# Swapping side chains at a nanobody interface

## The starting design

The starting design is a 117-residue nanobody that sits against helices and adjoining loops of a bacterial response regulatory domain-containing protein.

Target: MSKLLIVDDEVAILEALTDILSVEGYDVATAANGAEGLAHVGKNRPDLILLDLMMPVMDGQEMLRRLKDDASLRAIPVVVMSAGRVTKAELQGSRFLAKPFELDDLLNTVTAELQKASAAQEP

Starting binder: QLQLVESGGGLVQAGGSMRLSCAASGFTVIYGMGWHRQAPGKQRELVAKILRHRTEYDDSVKGRFTISRDNTKNTVYLQMNSLKVEDTAVYYCAAFALSRRTLREYWGQGTQVTVSS

Co-folded model of the target and the binder:
Amino acid sequence: MSKLLIVDDEVAILEALTDILSVEGYDVATAANGAEGLAHVGKNRPDLILLDLMMPVMDGQEMLRRLKDDASLRAIPVVVMSAGRVTKAELQGSRFLAKPFELDDLLNTVTAELQKASAAQEP
Amino acid sequence: QLQLVESGGGLVQAGGSMRLSCAASGFTVIYGMGWHRQAPGKQRELVAKILRHRTEYDDSVKGRFTISRDNTKNTVYLQMNSLKVEDTAVYYCAAFALSRRTLREYWGQGTQVTVSS
């Protein structure tokens, strides 16, 4: 069962995505900010992270930077969620999912990123 | 089809009370509802919101306004007490909801609240 971590400061989004993704068979955890998100990653490594970059005080961008800078964590696929424009530099190679999003776009993106990450790992 | 319908606005004297209602229809799942307001010449601001397990209030209305909901009717209420002239604004209902497989925030048309001195 794939483990997902959702990081977003909007509780309604955390509740909605937990409901949607749990119905699809994922094990879903949530964090309301980047510090909580990084603590969760250190305690229980997720298979994929859904991350809002537009959290206050650049918190999402700082979390993404720390994930990519750590050799033990940079292999975790990150899907960046945003309502605004995000530059390629801000994404740091992460997949982008625009808000508002269709359920099919969300579900297909999660599936594709998990499959890509699984294929990149050596037996 | 998809509707957020506000009611209950109008004219009230300072110190008075008013109750707003917002009825939601046509949504698949509603994750949260709330009220925002926009005074003349001001930006729209959050007043109160109600989620599955919590409520949130702007500091300027704490202790005076109460948000509540009737889950059987998909209706949210804003009880406004001890009204002040500065509470004069258009009040908008908002819902964060799933409809037609899209997850987004939806807005009502607004209802005018005018507090006279």
């Amino acid at each position: 069962m794939s483990k997902l971590l959702i990081v977003d400061d909007e509780v309604a989004i955390l509740e909605a995505l937990t409901d949607i993704l749990s119905v699809e068979g994922y094990d879903v955890a949530t964090a309301a900010n980047g510090a909580e998100g990084l603590a969760h990653v250190g305690k229980n490594r997720p298979d994929l992270i859904l991350l809002d970059l537009m959290m206050p005080v650049m918190d999402g961008q700082e979390m993404l930077r720390r994930l990519k800078d750590d050799a033990s964590l940079r292999a975790i696929p990150v899907v960046v969620m945003s309502a605004g424009r995000v530059t390629k530099a801000e994404l740091q190679g992460s997949r982008f999912l625009a808000k508002p999003f269709e359920l099919d776009d969300l579900l297909n993106t999660v599936t594709a990123e998990l499959q890509k990450a699984s294929a990149a790992q050596e037996p | 089809q998809l509707q957020l319908v506000e009611s209950g606005g109008g004219l009230v004297q300072a110190g008075g009370s008013m109750r707003l209602s917002c009825a939601a229809s046509g949504f698949t799942v509603i994750y949260g509802m709330g009220w925002h307001r926009q005074a003349p010449g001001k930006q729209r601001e959050l007043v109160a919101k109600i989620l599955r397990h919590r409520t949130e209030y702007d500091d300027s209305v704490k202790g005076r306004f109460t948000i509540s909901r009737d889950n059987t009717k998909n209706t949210v209420y804003l009880q406004m007490n001890s009204l002040k002239v500065e509470d004069t604004a258009v009040y908008y209902c908002a819902a964060f909801a799933l409809s037609r497989r899209t997850l987004r925030e939806y807005w009502g048309q607004g209802t005018q609240v005018t507090v006279s001195s």

Numbering runs sequentially along each chain, without an antibody scheme. From CDR1, binder Y31 rests on target A16 and D19. In CDR2, binder L51 and R54 touch target V11, while binder R52 forms a salt bridge with target D19. CDR3 reaches from target A12, I13 and A16 across to the target's P100–D104 stretch.

All structures and binding effects described here are computed, with none measured. Each candidate carries swaps made on the template, the best design so far.

## Y31W

With Y31W in CDR1, the modelled interface improves. Tryptophan keeps tyrosine's contact with target A16, reaches E15 and hydrogen-bonds to D19, probably through its ring NH. Binder T102 also settles against target E102. This candidate becomes the template.

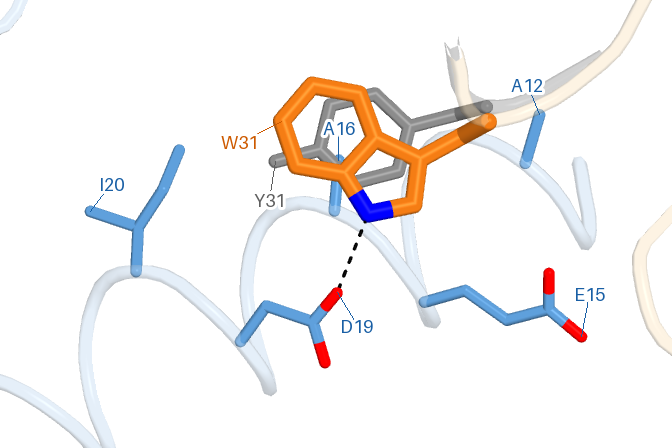
Y31W near target E15, A16 and D19, with the old side chain gray, the new one orange and target residues blue. Only one of the repeated predictions is pictured each time, with dashes for its possible hydrogen bonds; only those that persist from model to model count as bonds in the text.

## R52S

R52S in CDR2 is predicted to diminish binding sharply. Arginine pairs with target D19, whereas the serine candidate cannot be placed reliably. A short, neutral side chain presumably cannot replace that salt bridge.

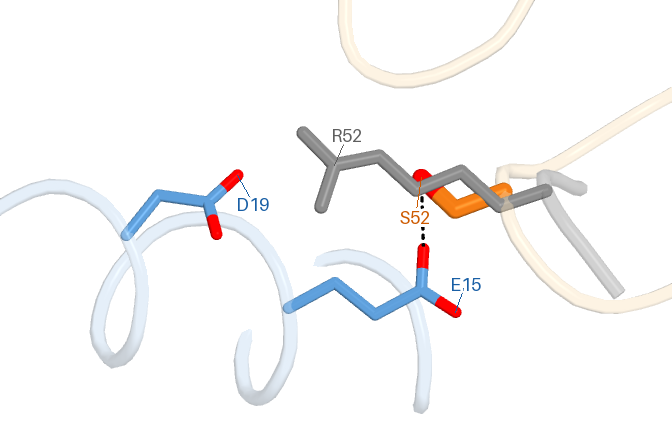
R52S beside target E15 and D19.

## T102D

The CDR3 swap T102D underperforms badly in silico. Threonine hydrogen-bonds to target E102; with aspartate, no dependable binding arrangement emerges. Repulsion between neighboring carboxylates is a likely cause.

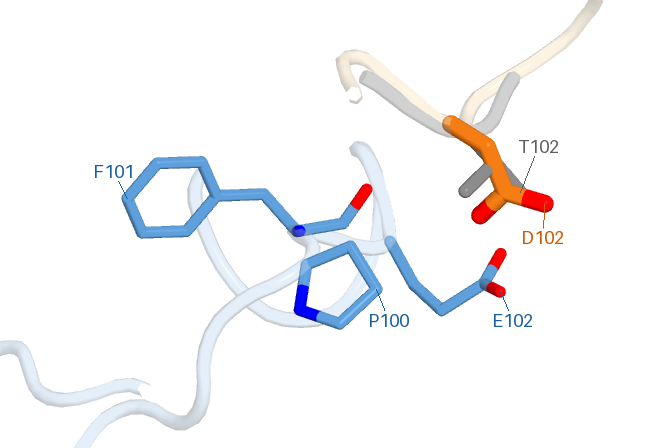
T102D laid onto the template's pose, near target P100, F101 and E102.

## E56Y+T102I

Combining E56Y in CDR2 with T102I leaves predicted binding about level. Binder position 56 gains a faint touch on target V11, while isoleucine gives up the hydrogen bond to target E102 and only grazes that loop. Elsewhere, binder W31 reaches target I20 and binder K49 pairs with target E10. Gains and losses may cancel, and neither swap is kept.

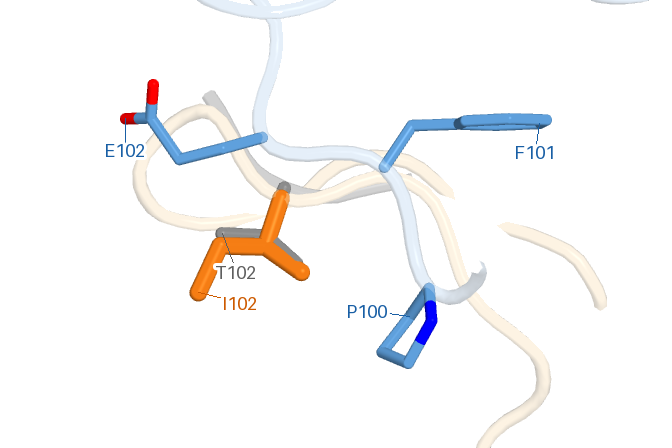
T102I beside target P100, F101 and E102.

## L103W

The modelled interface deteriorates severely with L103W in CDR3. Leucine nestles against target A16 and F101, sharing a backbone hydrogen bond with the latter. The tryptophan candidate has no trustworthy placement, suggesting too much bulk for this spot.

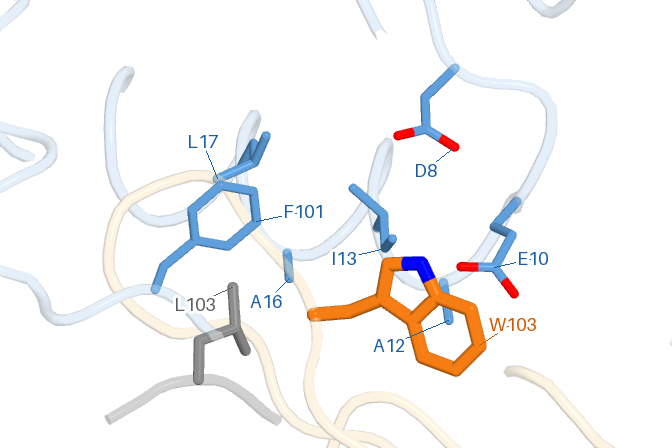
L103W overlaid on the template's pose, among target I13, A16, L17 and F101.

## W31I

W31I greatly underperforms the template in silico. Tryptophan covers target E15 and A16 and bonds to D19, but isoleucine leaves the binder's position uncertain. The missing flat ring and hydrogen-bond donor could both matter.

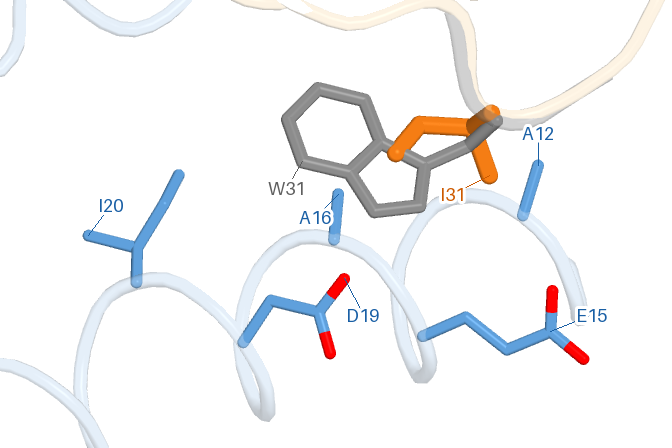
W31I laid onto the template's pose, near target E15, A16 and D19.

## R54P

R54P in CDR2 is predicted to diminish binding. Arginine only brushes target V11, and proline makes no lasting contact. The binder also shifts, and its L98 leaves target L103, so proline's constraint on the backbone may matter more than the lost touch.

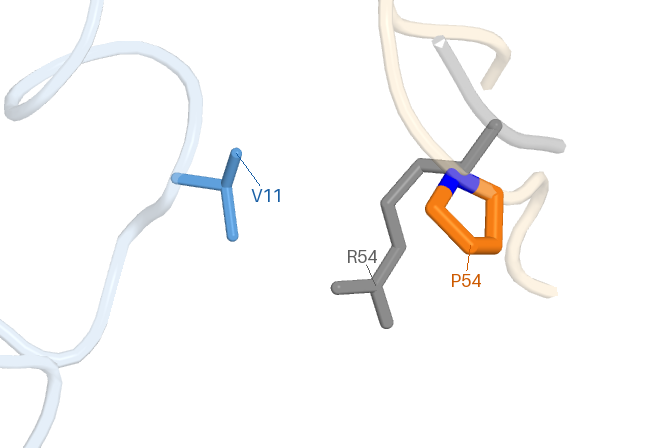
R54P beside target V11.

## W31V+L103W

Together, W31V and L103W underperform heavily in silico. The original residues meet target A16 from CDR1 and CDR3, and without them no convincing complex forms. L103W alone is already damaging, so valine's share is unknown.

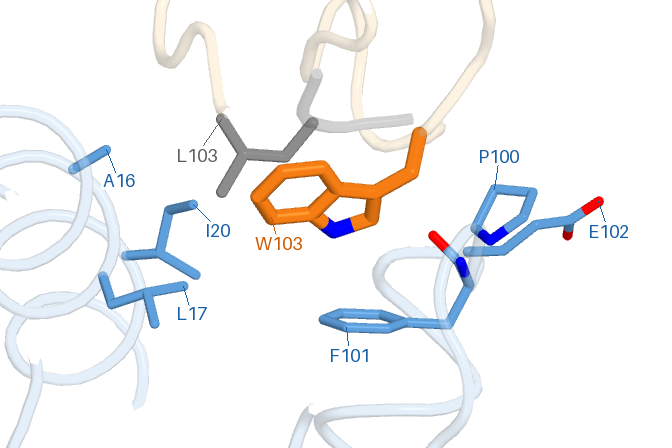
L103W near target A16, I20 and F101.

## W31Q+F96N

With W31Q and the CDR3 swap F96N, the modelled interface deteriorates drastically. The template's rings cover target A12, I13, E15 and A16; their polar replacements yield no reliable pose. Lost hydrophobic cover is a plausible reason, though the swaps cannot be separated.

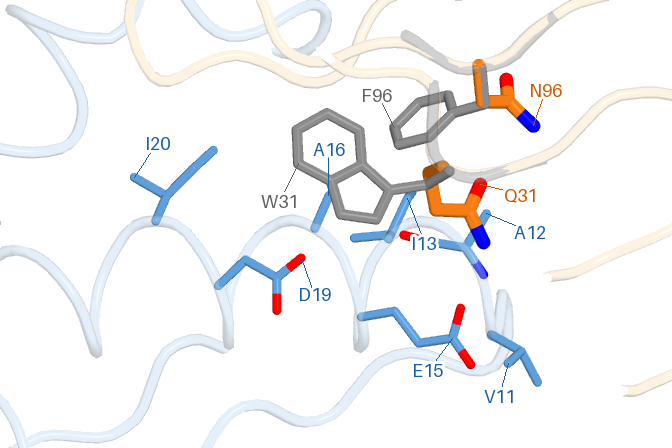
W31Q+F96N overlaid on the template's pose, along target A12, I13, A16 and D19.

## R101K

R101K in CDR3 underperforms in silico. Lysine retains the backbone hydrogen bond to target L103 but loses arginine's packing there and its salt bridge to target D104. Binder W31 gains target I20, while binder T102 loosens against target E102. Positive charge alone seems insufficient.

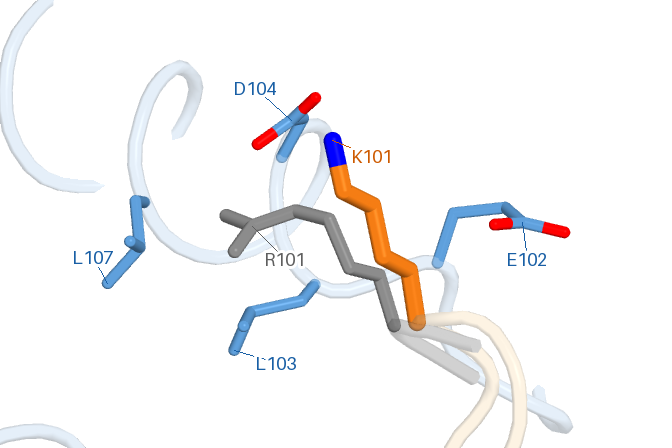
R101K beside target E102, L103 and D104.

## H53G+R104D

H53G in CDR2 plus R104D in CDR3 is predicted to boost binding. Neither residue at binder position 53 holds a target contact, and aspartate leans on target P100 as arginine does. The gains lie elsewhere: binder W31 reaches target I20, and binder L51 and R52 engage target E15, the latter by a salt bridge. Glycine might let CDR2 settle closer, but neither swap is isolated. Both enter the template.

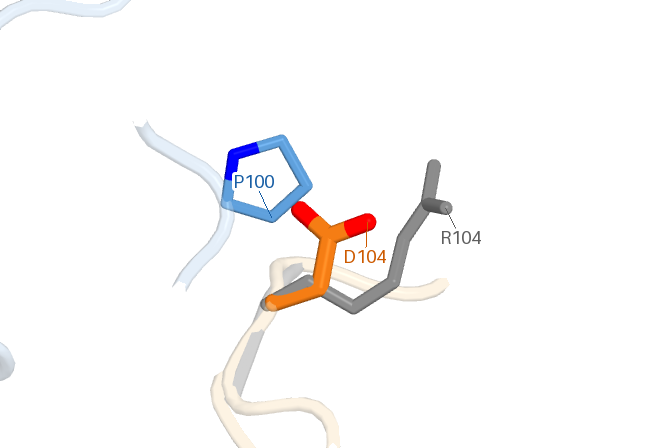
R104D beside target P100.

## R101N

The modelled interface holds roughly steady with R101N. Asparagine preserves the packing and backbone bond at target L103, and trades the salt bridge for hydrogen bonds to target E102 and the backbone of target D104. These apparently compensate, although binder L98 loses target L103. The template keeps arginine.

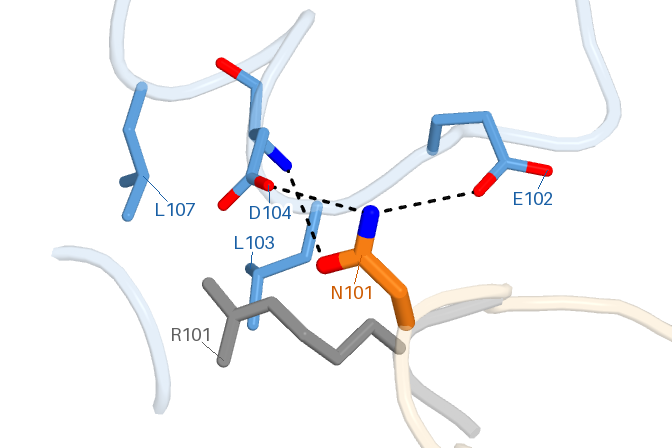
R101N near target E102, L103 and D104.

## T102S+D104E

The CDR3 pair T102S+D104E is predicted to diminish binding greatly. The binder adopts a different pose: serine only skims target E10, replacing threonine's hold on target E102, and glutamate lacks aspartate's contact with target P100. The contacts do not explain why such conservative swaps move it.

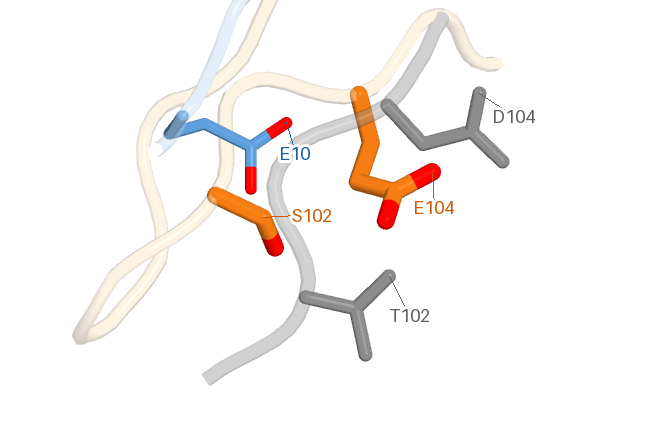
T102S+D104E near target E10, with the old binder laid onto the new pose.

## L51F

L51F in CDR2 makes the modelled interface deteriorate markedly. Leucine now spans target V11, A12 and E15, whereas phenylalanine meets only V11. A rigid ring appears to fit this helical surface less closely.

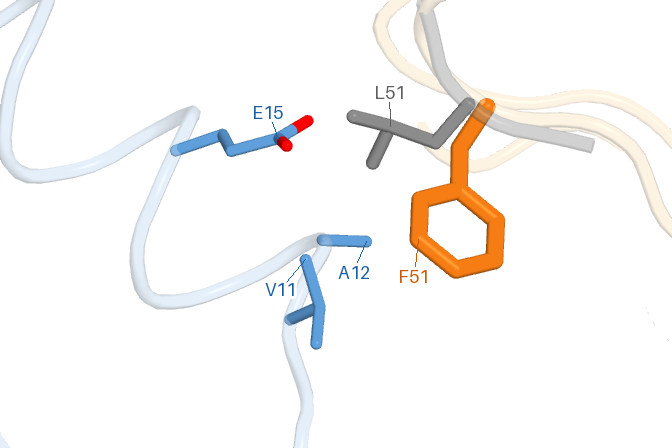
L51F beside target V11, A12 and E15.

## W31G

In silico, W31G underperforms by a wide margin. Tryptophan now lies across target E15, A16, D19 and I20. Glycine gives no credible docking, probably because nothing remains to cover that patch.

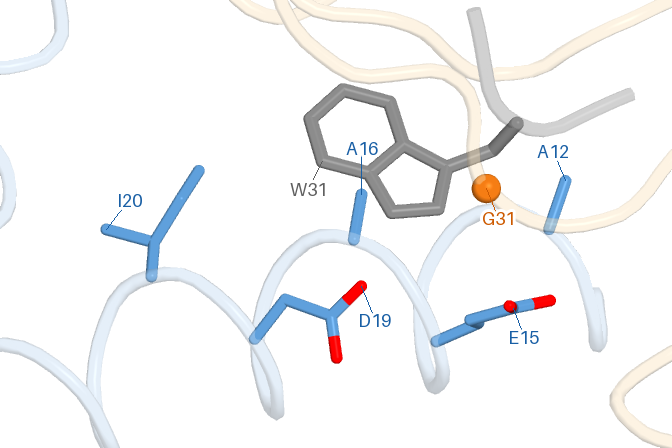
W31G near target E15, A16, D19 and I20.

## W31Y+R101H

Pairing W31Y with R101H is predicted to diminish binding steeply. The replaced residues hold target D19 and D104 respectively, and the candidate has no clear placement. Tyrosine is workable in the starting design, which casts suspicion on histidine or the combination without settling the matter.

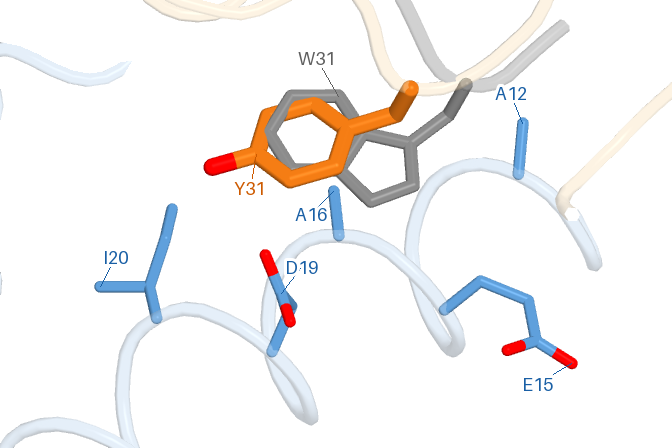
W31Y beside target E15, A16, D19 and I20.

## L51Y+R101L

With L51Y+R101L, the modelled interface deteriorates. Tyrosine keeps target V11 and E15 but misses A12. Leucine keeps the backbone bond to target L103, without arginine's packing or salt bridge. Either loss could contribute.

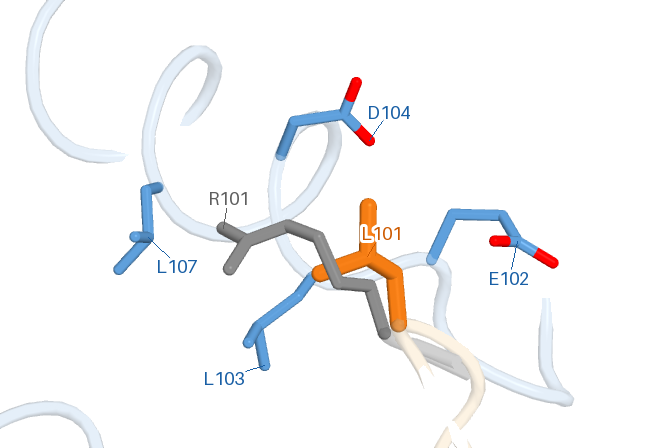
R101L near target L103 and D104.

## T102I

On its own, T102I outperforms the template in silico. Threonine's hydrogen bond and packing with target E102 give way to light touches on target P100 and F101, so the contacts do not explain the gain. The earlier level result includes E56Y and lacks H53G+R104D, suggesting that context matters. Isoleucine is carried forward.

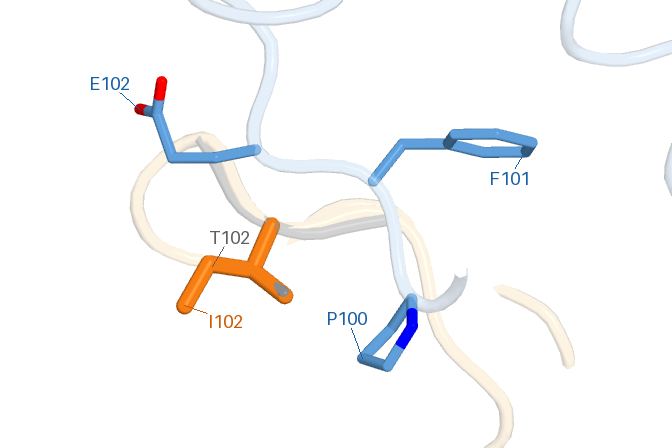
T102I alongside target P100, F101 and E102.

## W31K+R54G

W31K+R54G underperforms severely in silico. It removes both tryptophan's helix contacts and the salt bridge that binder R54 now makes with target E15, leaving the pose unresolved. Lysine's charge apparently cannot offset the combined loss, even beside acidic residues.

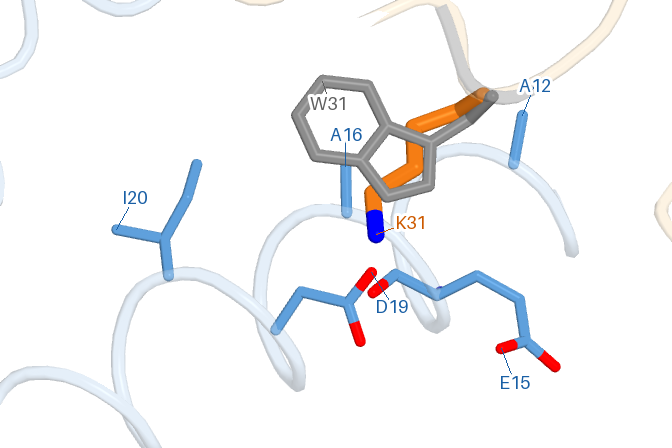
W31K laid onto the template's pose, near target E15, A16 and D19.

## The final design: Y31W+H53G+T102I+R104D

The best design overall carries these four swaps and far outperforms the starting design in silico, with a confidently predicted interface.

Final binder: QLQLVESGGGLVQAGGSMRLSCAASGFTVIWGMGWHRQAPGKQRELVAKILRGRTEYDDSVKGRFTISRDNTKNTVYLQMNSLKVEDTAVYYCAAFALSRRILDEYWGQGTQVTVSS

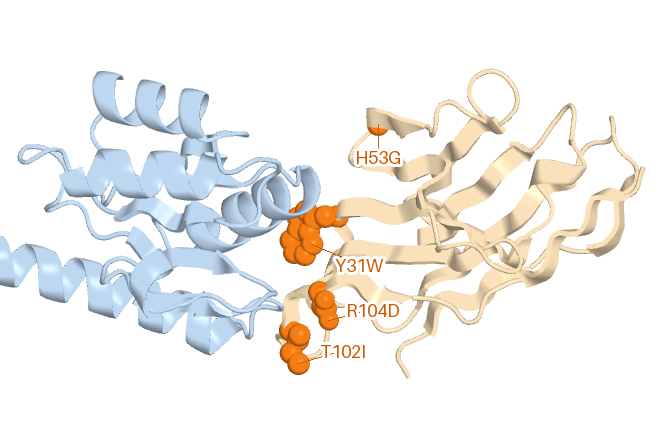
The final complex, with the target pale blue, the binder pale orange and side chains that differ from the start as orange spheres.

## What this target wants

The predictions favor hydrophobic cover for the target helix from V11 to I20. Tryptophan does best among the residues tried at binder position 31, combining a broad ring with a hydrogen bond to target D19. Binder L51, F96 and L103 complete the cover. Around it, positive side chains meet the target's acids: binder K49 pairs with target E10, binder R52 with target E15 and D19, and binder R54 with target E15.

In CDR3, binder R101 and L103 form backbone hydrogen bonds to target L103 and F101 respectively. Binder position 101 does best with arginine or asparagine, which both add packing and polar contacts. Isoleucine is favored at binder position 102 in the final context, and G53 and D104 are supported as a pair.

The predictions argue against small or non-aromatic residues at binder position 31, aromatic rings at 51, serine at 52, proline at 54, lysine at 101, aspartate at 102 and tryptophan at 103.